Side-chain substitutions in a minibinder against YjbR

The target is the YjbR protein: MPANDQATSPSEGSGGDAAGYTPRDLYDELLDDLLYDPAIGRATMMGYPCVRLAGRFLASYDHKAACLVVKLPRERVTELVETGTGDPFAPAGKVFREWVAIATLDRELWSTVLAEAVAFARQSLGHEQ

The starting binder is: SKEEEELESKRHQLAALLLFTVDYVESKEQRKKILNLQDRVEKKLKKEPELIQYVSDRIKEILNSKLSKSEKYEEFVKFFKKVLQ

A model of the two together, with the target as the first chain:
């Protein structure tokens, strides 16, 4: 779960690029493309949806903070934060260098970072034994 | 209500903290074990939500300690087992 806790609008009537389309809808659509890989699976953490590759965290949608939380290489996280595209993820008061929160509702951006998260997780699994 | 909002805030914080504990695994076996323990802890916390802050506080303590990566993993596992007893 991201550290950025923001008040959100009610779920009805607004939430994305069309009436009734929510950021959660975008998350779910993008995940459908990922779930063709049998190693990728949905899960929850205290009721918050997430997705994992062979048990490694890929992403979560944080409806309370209205953001996509993604695990990415440190250099990519730094780039996203420095450009203002993402925010640091620091739920324990400590910035976690491989995690970023993205509040901007942007299909192309979310698709890109999710693909990057998958690639990062695959590399990490290859080094784990 | 305010009570419901406070509880949801505690759940929100714990969800994020649980995600971080998985970064401390070093093997497939460790990942499987910690995820299983976390799932069981989550189920207990649905029944005993008053424990959420206690669990969050201990996880934060371990994360912020000077223990090594492997020692933090062992502390998380030990603690999760304690919660489940």
């Amino acid at each position: 779960m991201p550290a950025n806790d923001q008040a959100t609008s009610p779920s009805e009537g607004s939430g994305g690029d069309a009436a009734g389309y929510t950021p959660r809808d975008l998350y779910d659509e993008l995940l459908d493309d990922l779930l063709y890989d049998p190693a990728i699976g949905r899960a929850t953490m205290m009721g918050y949806p997430c997705v994992r590759l062979a048990g490694r965290f890929l992403a979560s949608y944080d409806h309370k903070a209205a953001c996509l939380v993604v695990k990415l290489p440190r250099e990519r996280v730094t780039e996203l934060v420095e450009t203002g595209t993402g925010d640091p993820f620091a739920p324990a008061g400590k910035v976690f260098r491989e995690w970023v929160a993205i509040a901007t509702l942007d299909r192309e951006l979310w698709s890109t970072v999710l693909a990057e998260a998958v690639a990062f997780a695959r590399q990490s699994l290859g080094h784990e034994q | 209500s305010k009570e419901e909002e406070e509880l949801e805030s505690k759940r929100h914080q714990l969800a994020a903290l649980l995600l971080f504990t998985v970064d401390y695994v070093e093997s497939k076996e460790q990942r499987k074990k910690i995820l299983n323990l976390q799932d069981r802890v989550e189920k207990k916390l649905k029944k005993e939500p008053e424990l959420i802050q206690y669990v969050s506080d201990r996880i934060k303590e371990i994360l912020n300690s000077k223990l090594s990566k492997s020692e933090k993993y062992e502390e998380f596992v030990k603690f999760f087992k304690k919660v489940l007893q």

All structures and effects on binding described here are computed predictions, not measurements.

Trial 1 makes S9K/A15K in the starting binder, the initial baseline, and predicted binding is greatly reduced. Both positions lie in helix 1. Binder S9 only grazes target K64, and K9 has no steady partner. Binder K15 keeps the alanine's contacts with target M45, M46 and Y48 and adds a hydrogen bond to target S60. Placing a charge among these largely nonpolar side chains may cost more than the bond returns.

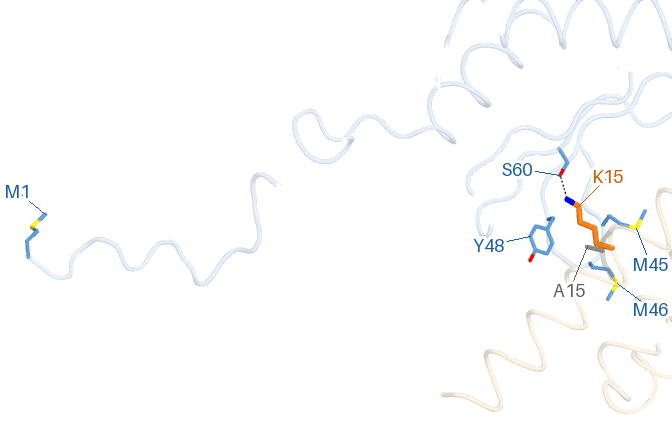
A15K beside target M45, M46, Y48 and S60, with the old side chain in gray, the new one in orange and target residues in blue. These views use one predicted model apiece and draw its polar contacts as dashes; some don't hold up in repeat predictions, and the text doesn't count them.

Trial 2, F20L/E42F, is predicted to weaken binding sharply. In helix 1, leucine retains the contacts of binder F20 with target P91, F96 and W99 but loses F89. In helix 2, phenylalanine still touches target M46, but gives up the glutamate's hydrogen bond to that residue's backbone and its contact with target M45. Either loss could matter.

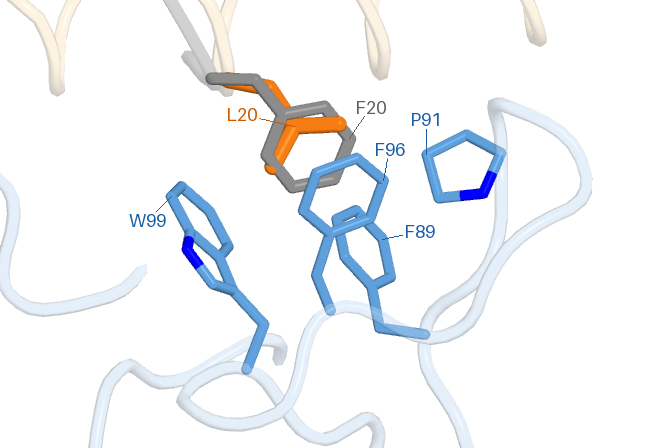
F20L with target F89, P91, F96 and W99.

Trial 3 introduces H12Q/A15P and ranks far lower. In the baseline, binder H12 lies against target Y48, D62 and K64 and hydrogen bonds to D62. The variant cannot be placed reliably on the target, so its contacts are unknown. Proline lacks a backbone NH and may disrupt helix 1.

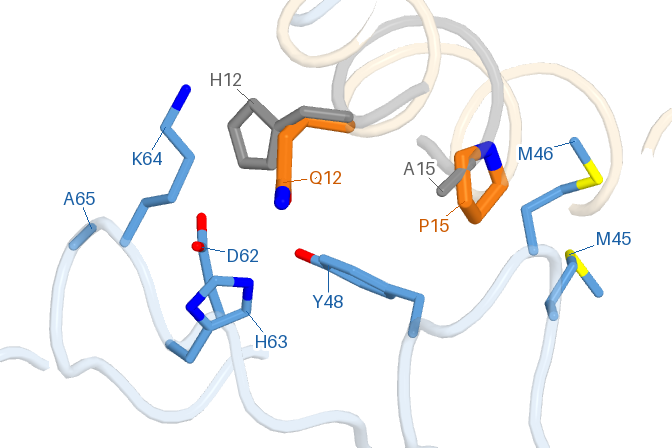
H12Q/A15P with target M45, M46, Y48, D62 and K64.

With E8I/A15R in trial 4, predicted binding is much weaker. Isoleucine cannot reproduce the hydrogen bond from binder E8, in helix 1, to target Y48, and arginine again brings positive charge to position 15. These are chemical inferences only, since the modelled complex is uncertain.

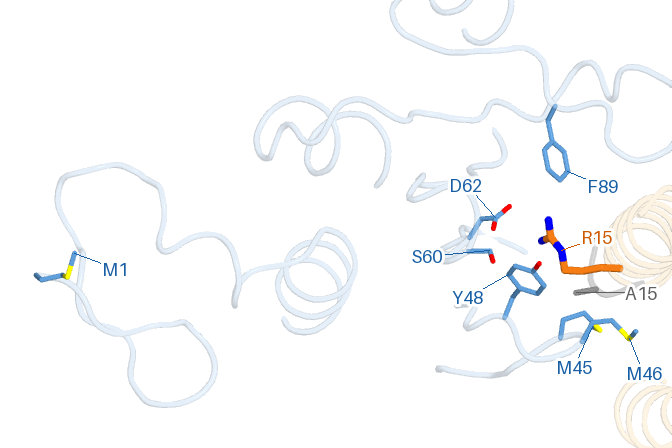
A15R with target M45, M46, Y48, S60 and D62.

Trial 5, A15K/S27G, has a negative predicted effect. Binder K15 again rests on target M45, M46 and Y48 and bonds to S60, while binder loop position 27 just brushes target E128 as either serine or glycine. Sharing A15K with trial 1 casts suspicion on the lysine, although neither trial isolates it.

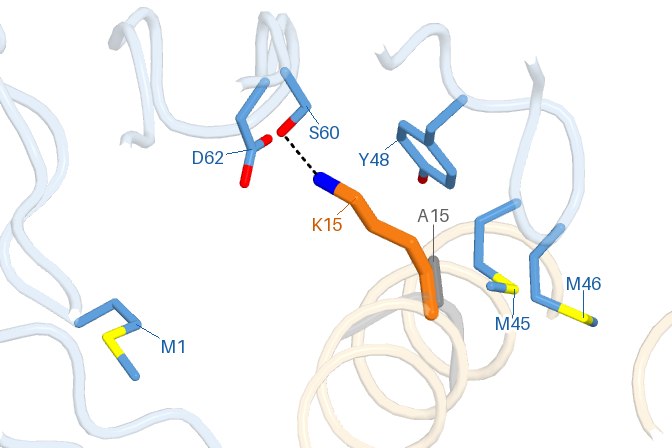
A15K with target M45, M46, Y48, S60 and D62.

In trial 6, H12R/L18F reduces predicted binding. Binder R12 stays against target Y48 and K64 and replaces the histidine's hydrogen bond to target D62 with a salt bridge. Binder position 18, also in helix 1, touches target M45 and M46 before and after, while binder L35 loses target G55. A salt bridge is no guarantee of a gain, and here the neighboring positive charge of target K64 may offset it.

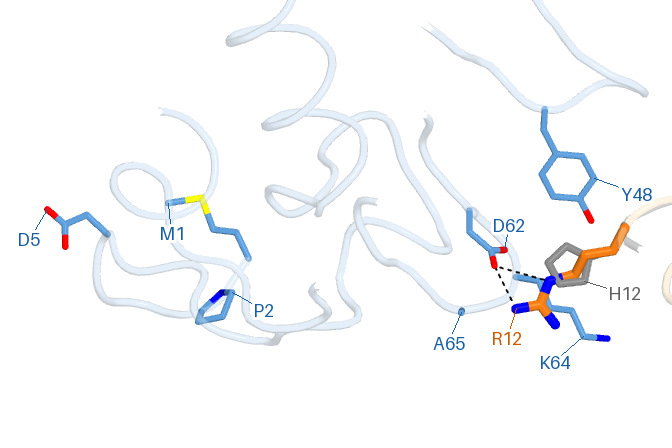
H12R with target Y48, D62 and K64.

Trial 7 makes H12E/L18A, and the design ranks lower. Binder E12 forms a salt bridge with target K64 but loses Y48 and D62, perhaps repelled by the aspartate. Binder A18 still reaches target M45 and M46, yet binder A15 loses both, and binder E8 loses its bond to target Y48. A site with adjacent acidic and basic residues may suit histidine better than either full charge.

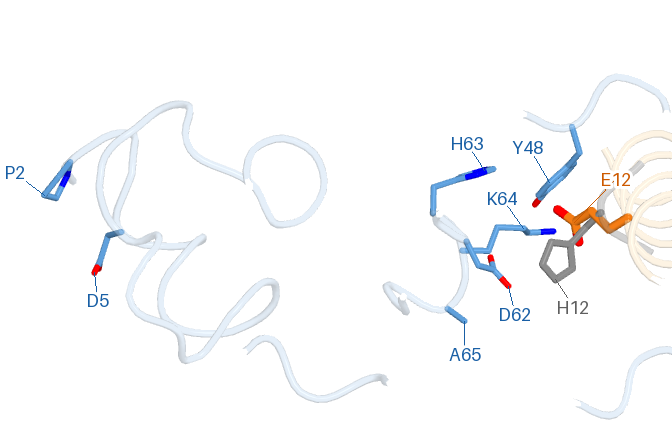
H12E with target Y48, D62, H63 and K64.

Trial 8 makes A15Y/F76L, and predicted binding is greatly improved. Binder Y15 keeps target M45, M46 and Y48, extends to S60 and D62, and hydrogen bonds to S60. Binder L19 also gains target F89. There is evidently room at position 15, and tyrosine may fill it better than lysine because it offers a ring and a polar tip without a charge. Binder position 76, in helix 4, has no lasting target contact in either form, so Y15 is the likelier cause, though it is not tested alone. Both substitutions enter the baseline.

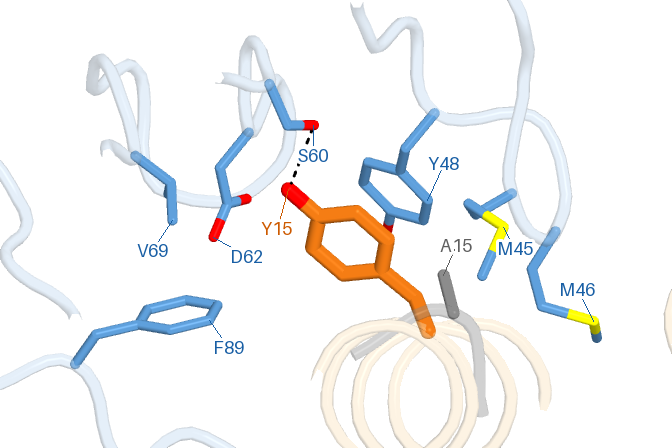
A15Y with target M45, M46, Y48, S60 and D62.

Trial 9 adds E8L/E42L to this baseline, with a strongly negative predicted effect. No dependable arrangement of the complex emerges. Leucine side chains can form neither the bond from binder E8 to target Y48 nor that from binder E42 to the target M46 backbone, which may explain the drop.

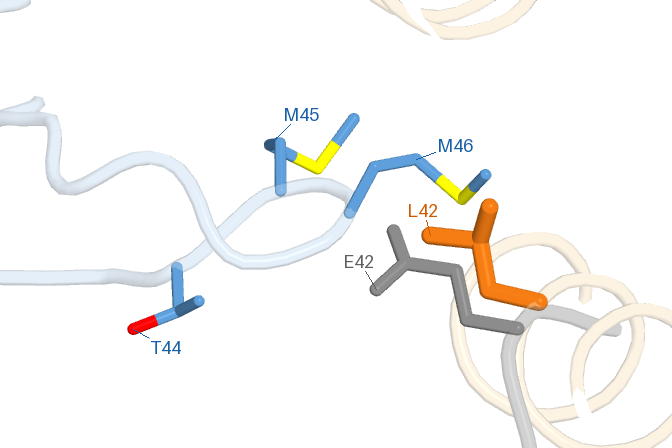
E42L with target T44, M45 and M46.

Trial 10, R11M/H12W, ranks far lower. In helix 1, binder M11 still touches target M46 but lacks the arginine's hydrogen bond to its backbone. Binder W12 reaches target F89 while losing the contact with target K64 and the bond to D62. Binder Y15 loses target D62, and binder L19 and F20 lose target F89, suggesting that the bulky indole displaces its neighbors.

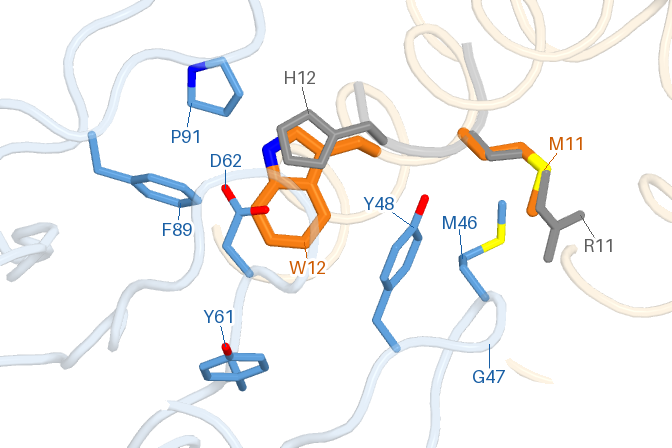
R11M/H12W with target M46, Y48, D62, F89 and P91.

In trial 11, L14R/E42I leaves predicted binding much weaker. Binder L14, in helix 1, and binder E42 both meet target M46 in the baseline. The variant's placement is too uncertain to read, but it plausibly sets a charge beside that methionine while removing the hydrogen bond to its backbone.

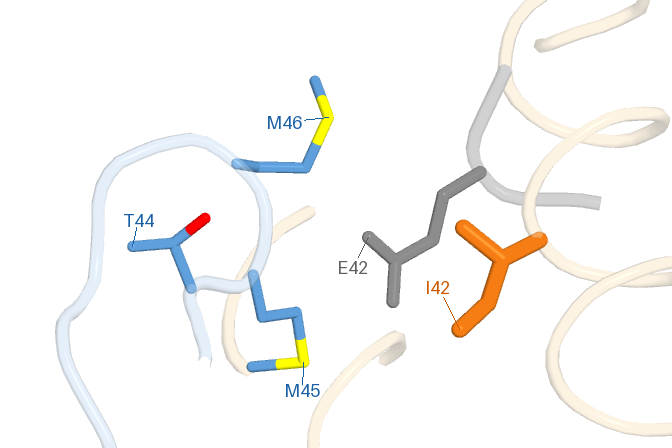
E42I with target T44, M45 and M46.

Trial 12, E8N/D23Q, is predicted to weaken binding greatly. Binder N8 no longer holds target Y48. Binder D23, in helix 1, forms a salt bridge with target K71 and a hydrogen bond to target W99, whereas Q23 merely skims W99. Removing the charge should ease repulsion from nearby target E98, but the lost interactions appear to count for more.

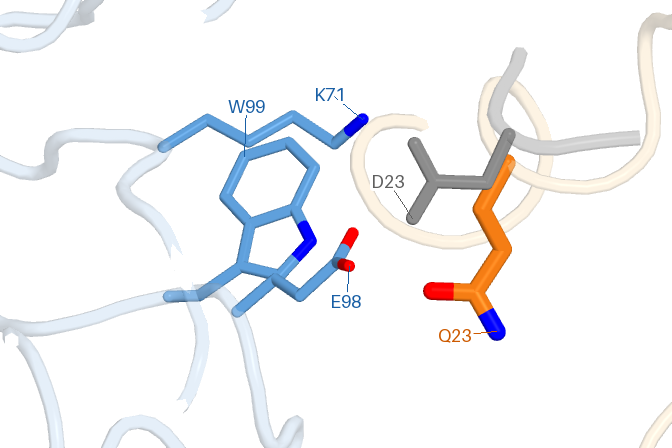
D23Q with target K71, E98 and W99.

With L19V/F20Y in trial 13, predicted binding is essentially unchanged. Binder V19, in helix 1, touches target M45, F57, F89 and W99, as leucine does. Binder Y20 keeps target F89, F96 and W99, adds P91 and hydrogen bonds to the F89 backbone. The substitutions may each be neutral or may cancel, and neither is carried forward.

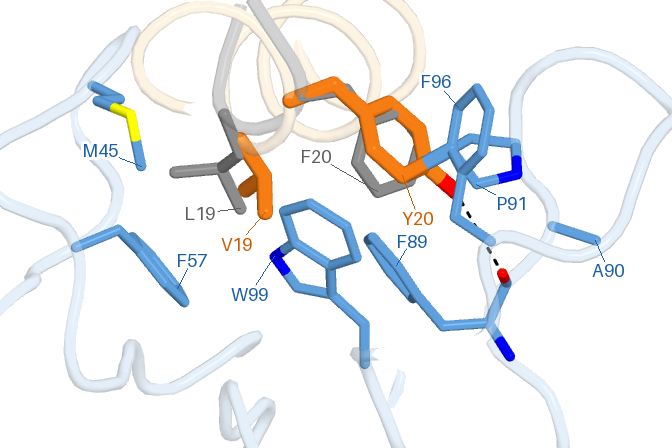
L19V/F20Y with target M45, F57, F89, P91, F96 and W99.

With A16K/F20V in trial 14, predicted binding is stronger. Binder K16, in helix 1, lies on target F89 and P91 like the alanine, presumably through its hydrocarbon stem. Binder V20 keeps target F89, F96 and W99 and adds P91. Binder L17, Y24 and K60 gain target P91, F96 and A92 respectively, although binder L19 loses target F89. The smaller valine may let this target loop settle closer, but the two effects cannot be separated. The pair joins the baseline.

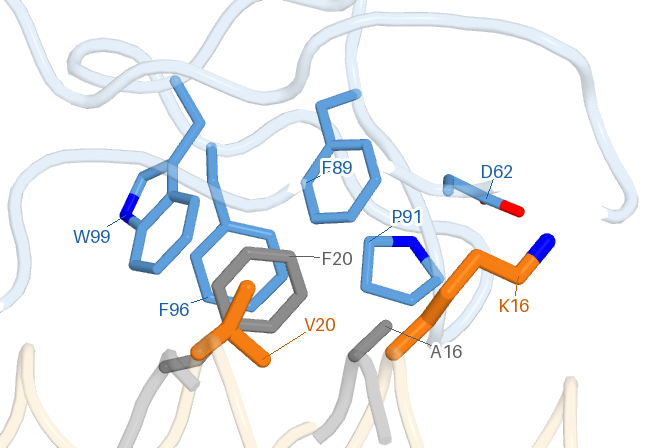
A16K/F20V with target F89, P91, F96 and W99.

Trial 15, E8A/L18F, ranks about level with the baseline and is not kept. Binder A8 loses the bond to target Y48 and only grazes target K64, while binder F18 preserves the leucine's contacts with target M45 and M46. This tolerance hints that H12R is the costly substitution in trial 6, although the baselines differ.

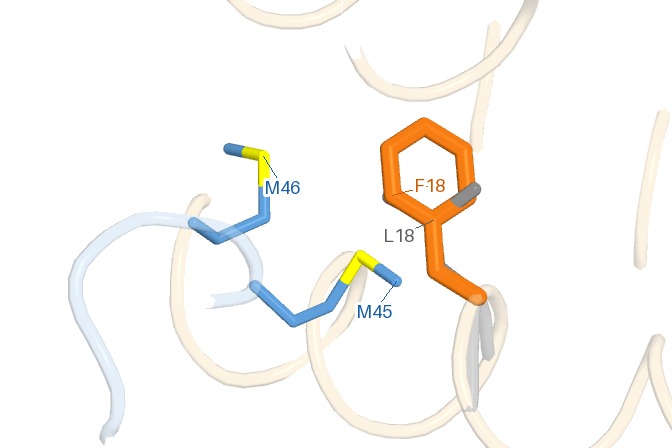
L18F with target M45 and M46.

Trial 16 makes E8A/V22I, with little change in predicted binding, so the baseline stands. Binder position 22, in helix 1, rests on target W99 as either valine or isoleucine. The bond from binder E8 to target Y48 again seems dispensable, which points toward the partner substitutions in trials 4, 9 and 12 as the larger liabilities.

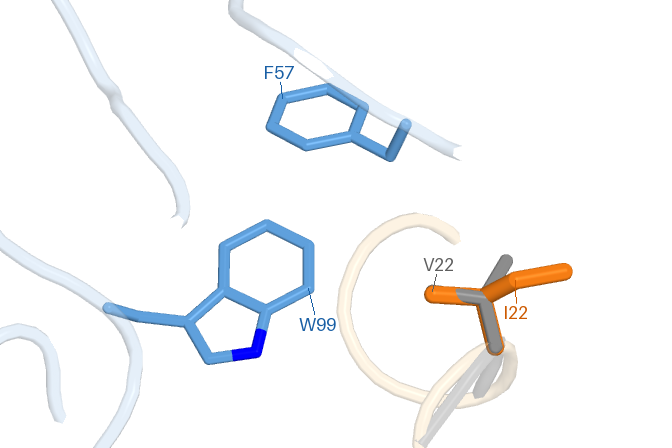
V22I with target F57 and W99.

The best design overall comes from trial 14, carries A15Y/A16K/F20V/F76L, and ranks far higher than the start, with a confidently modelled interface. Its sequence is: SKEEEELESKRHQLYKLLLVTVDYVESKEQRKKILNLQDRVEKKLKKEPELIQYVSDRIKEILNSKLSKSEKYEELVKFFKKVLQ

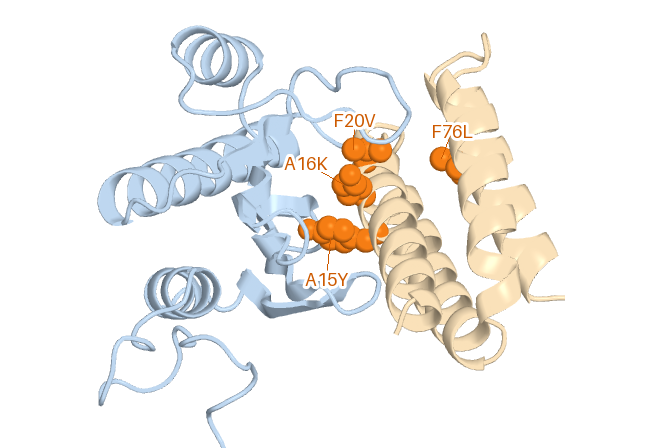
The final complex, with the target in pale blue, the binder in pale orange and side chains that differ from the start as orange spheres.

Against YjbR, the predictions favor a helix that lays nonpolar surface across target M45, M46, F57, F89, P91, F96 and W99. At binder position 15 they favor tyrosine, which combines packing with a bond to target S60. Binder positions 14, 18, 19 and 22 suit hydrophobic side chains, with some latitude at the last three. Lysine at 16 with valine at 20 is the preferred pairing beside target F89 and P91.

Around this core, the predictions favor keeping specific polar partners: binder H12 for target D62, binder D23 for target K71 and W99, and binder R11 and E42 for the target M46 backbone. Binder E8 appears less important. Since every trial pairs substitutions, the binder residues to avoid are inferred: lysine, arginine or proline at 15, a charged or very bulky residue at 12, a hydrophobic residue at 42, and a neutral replacement such as glutamine at 23.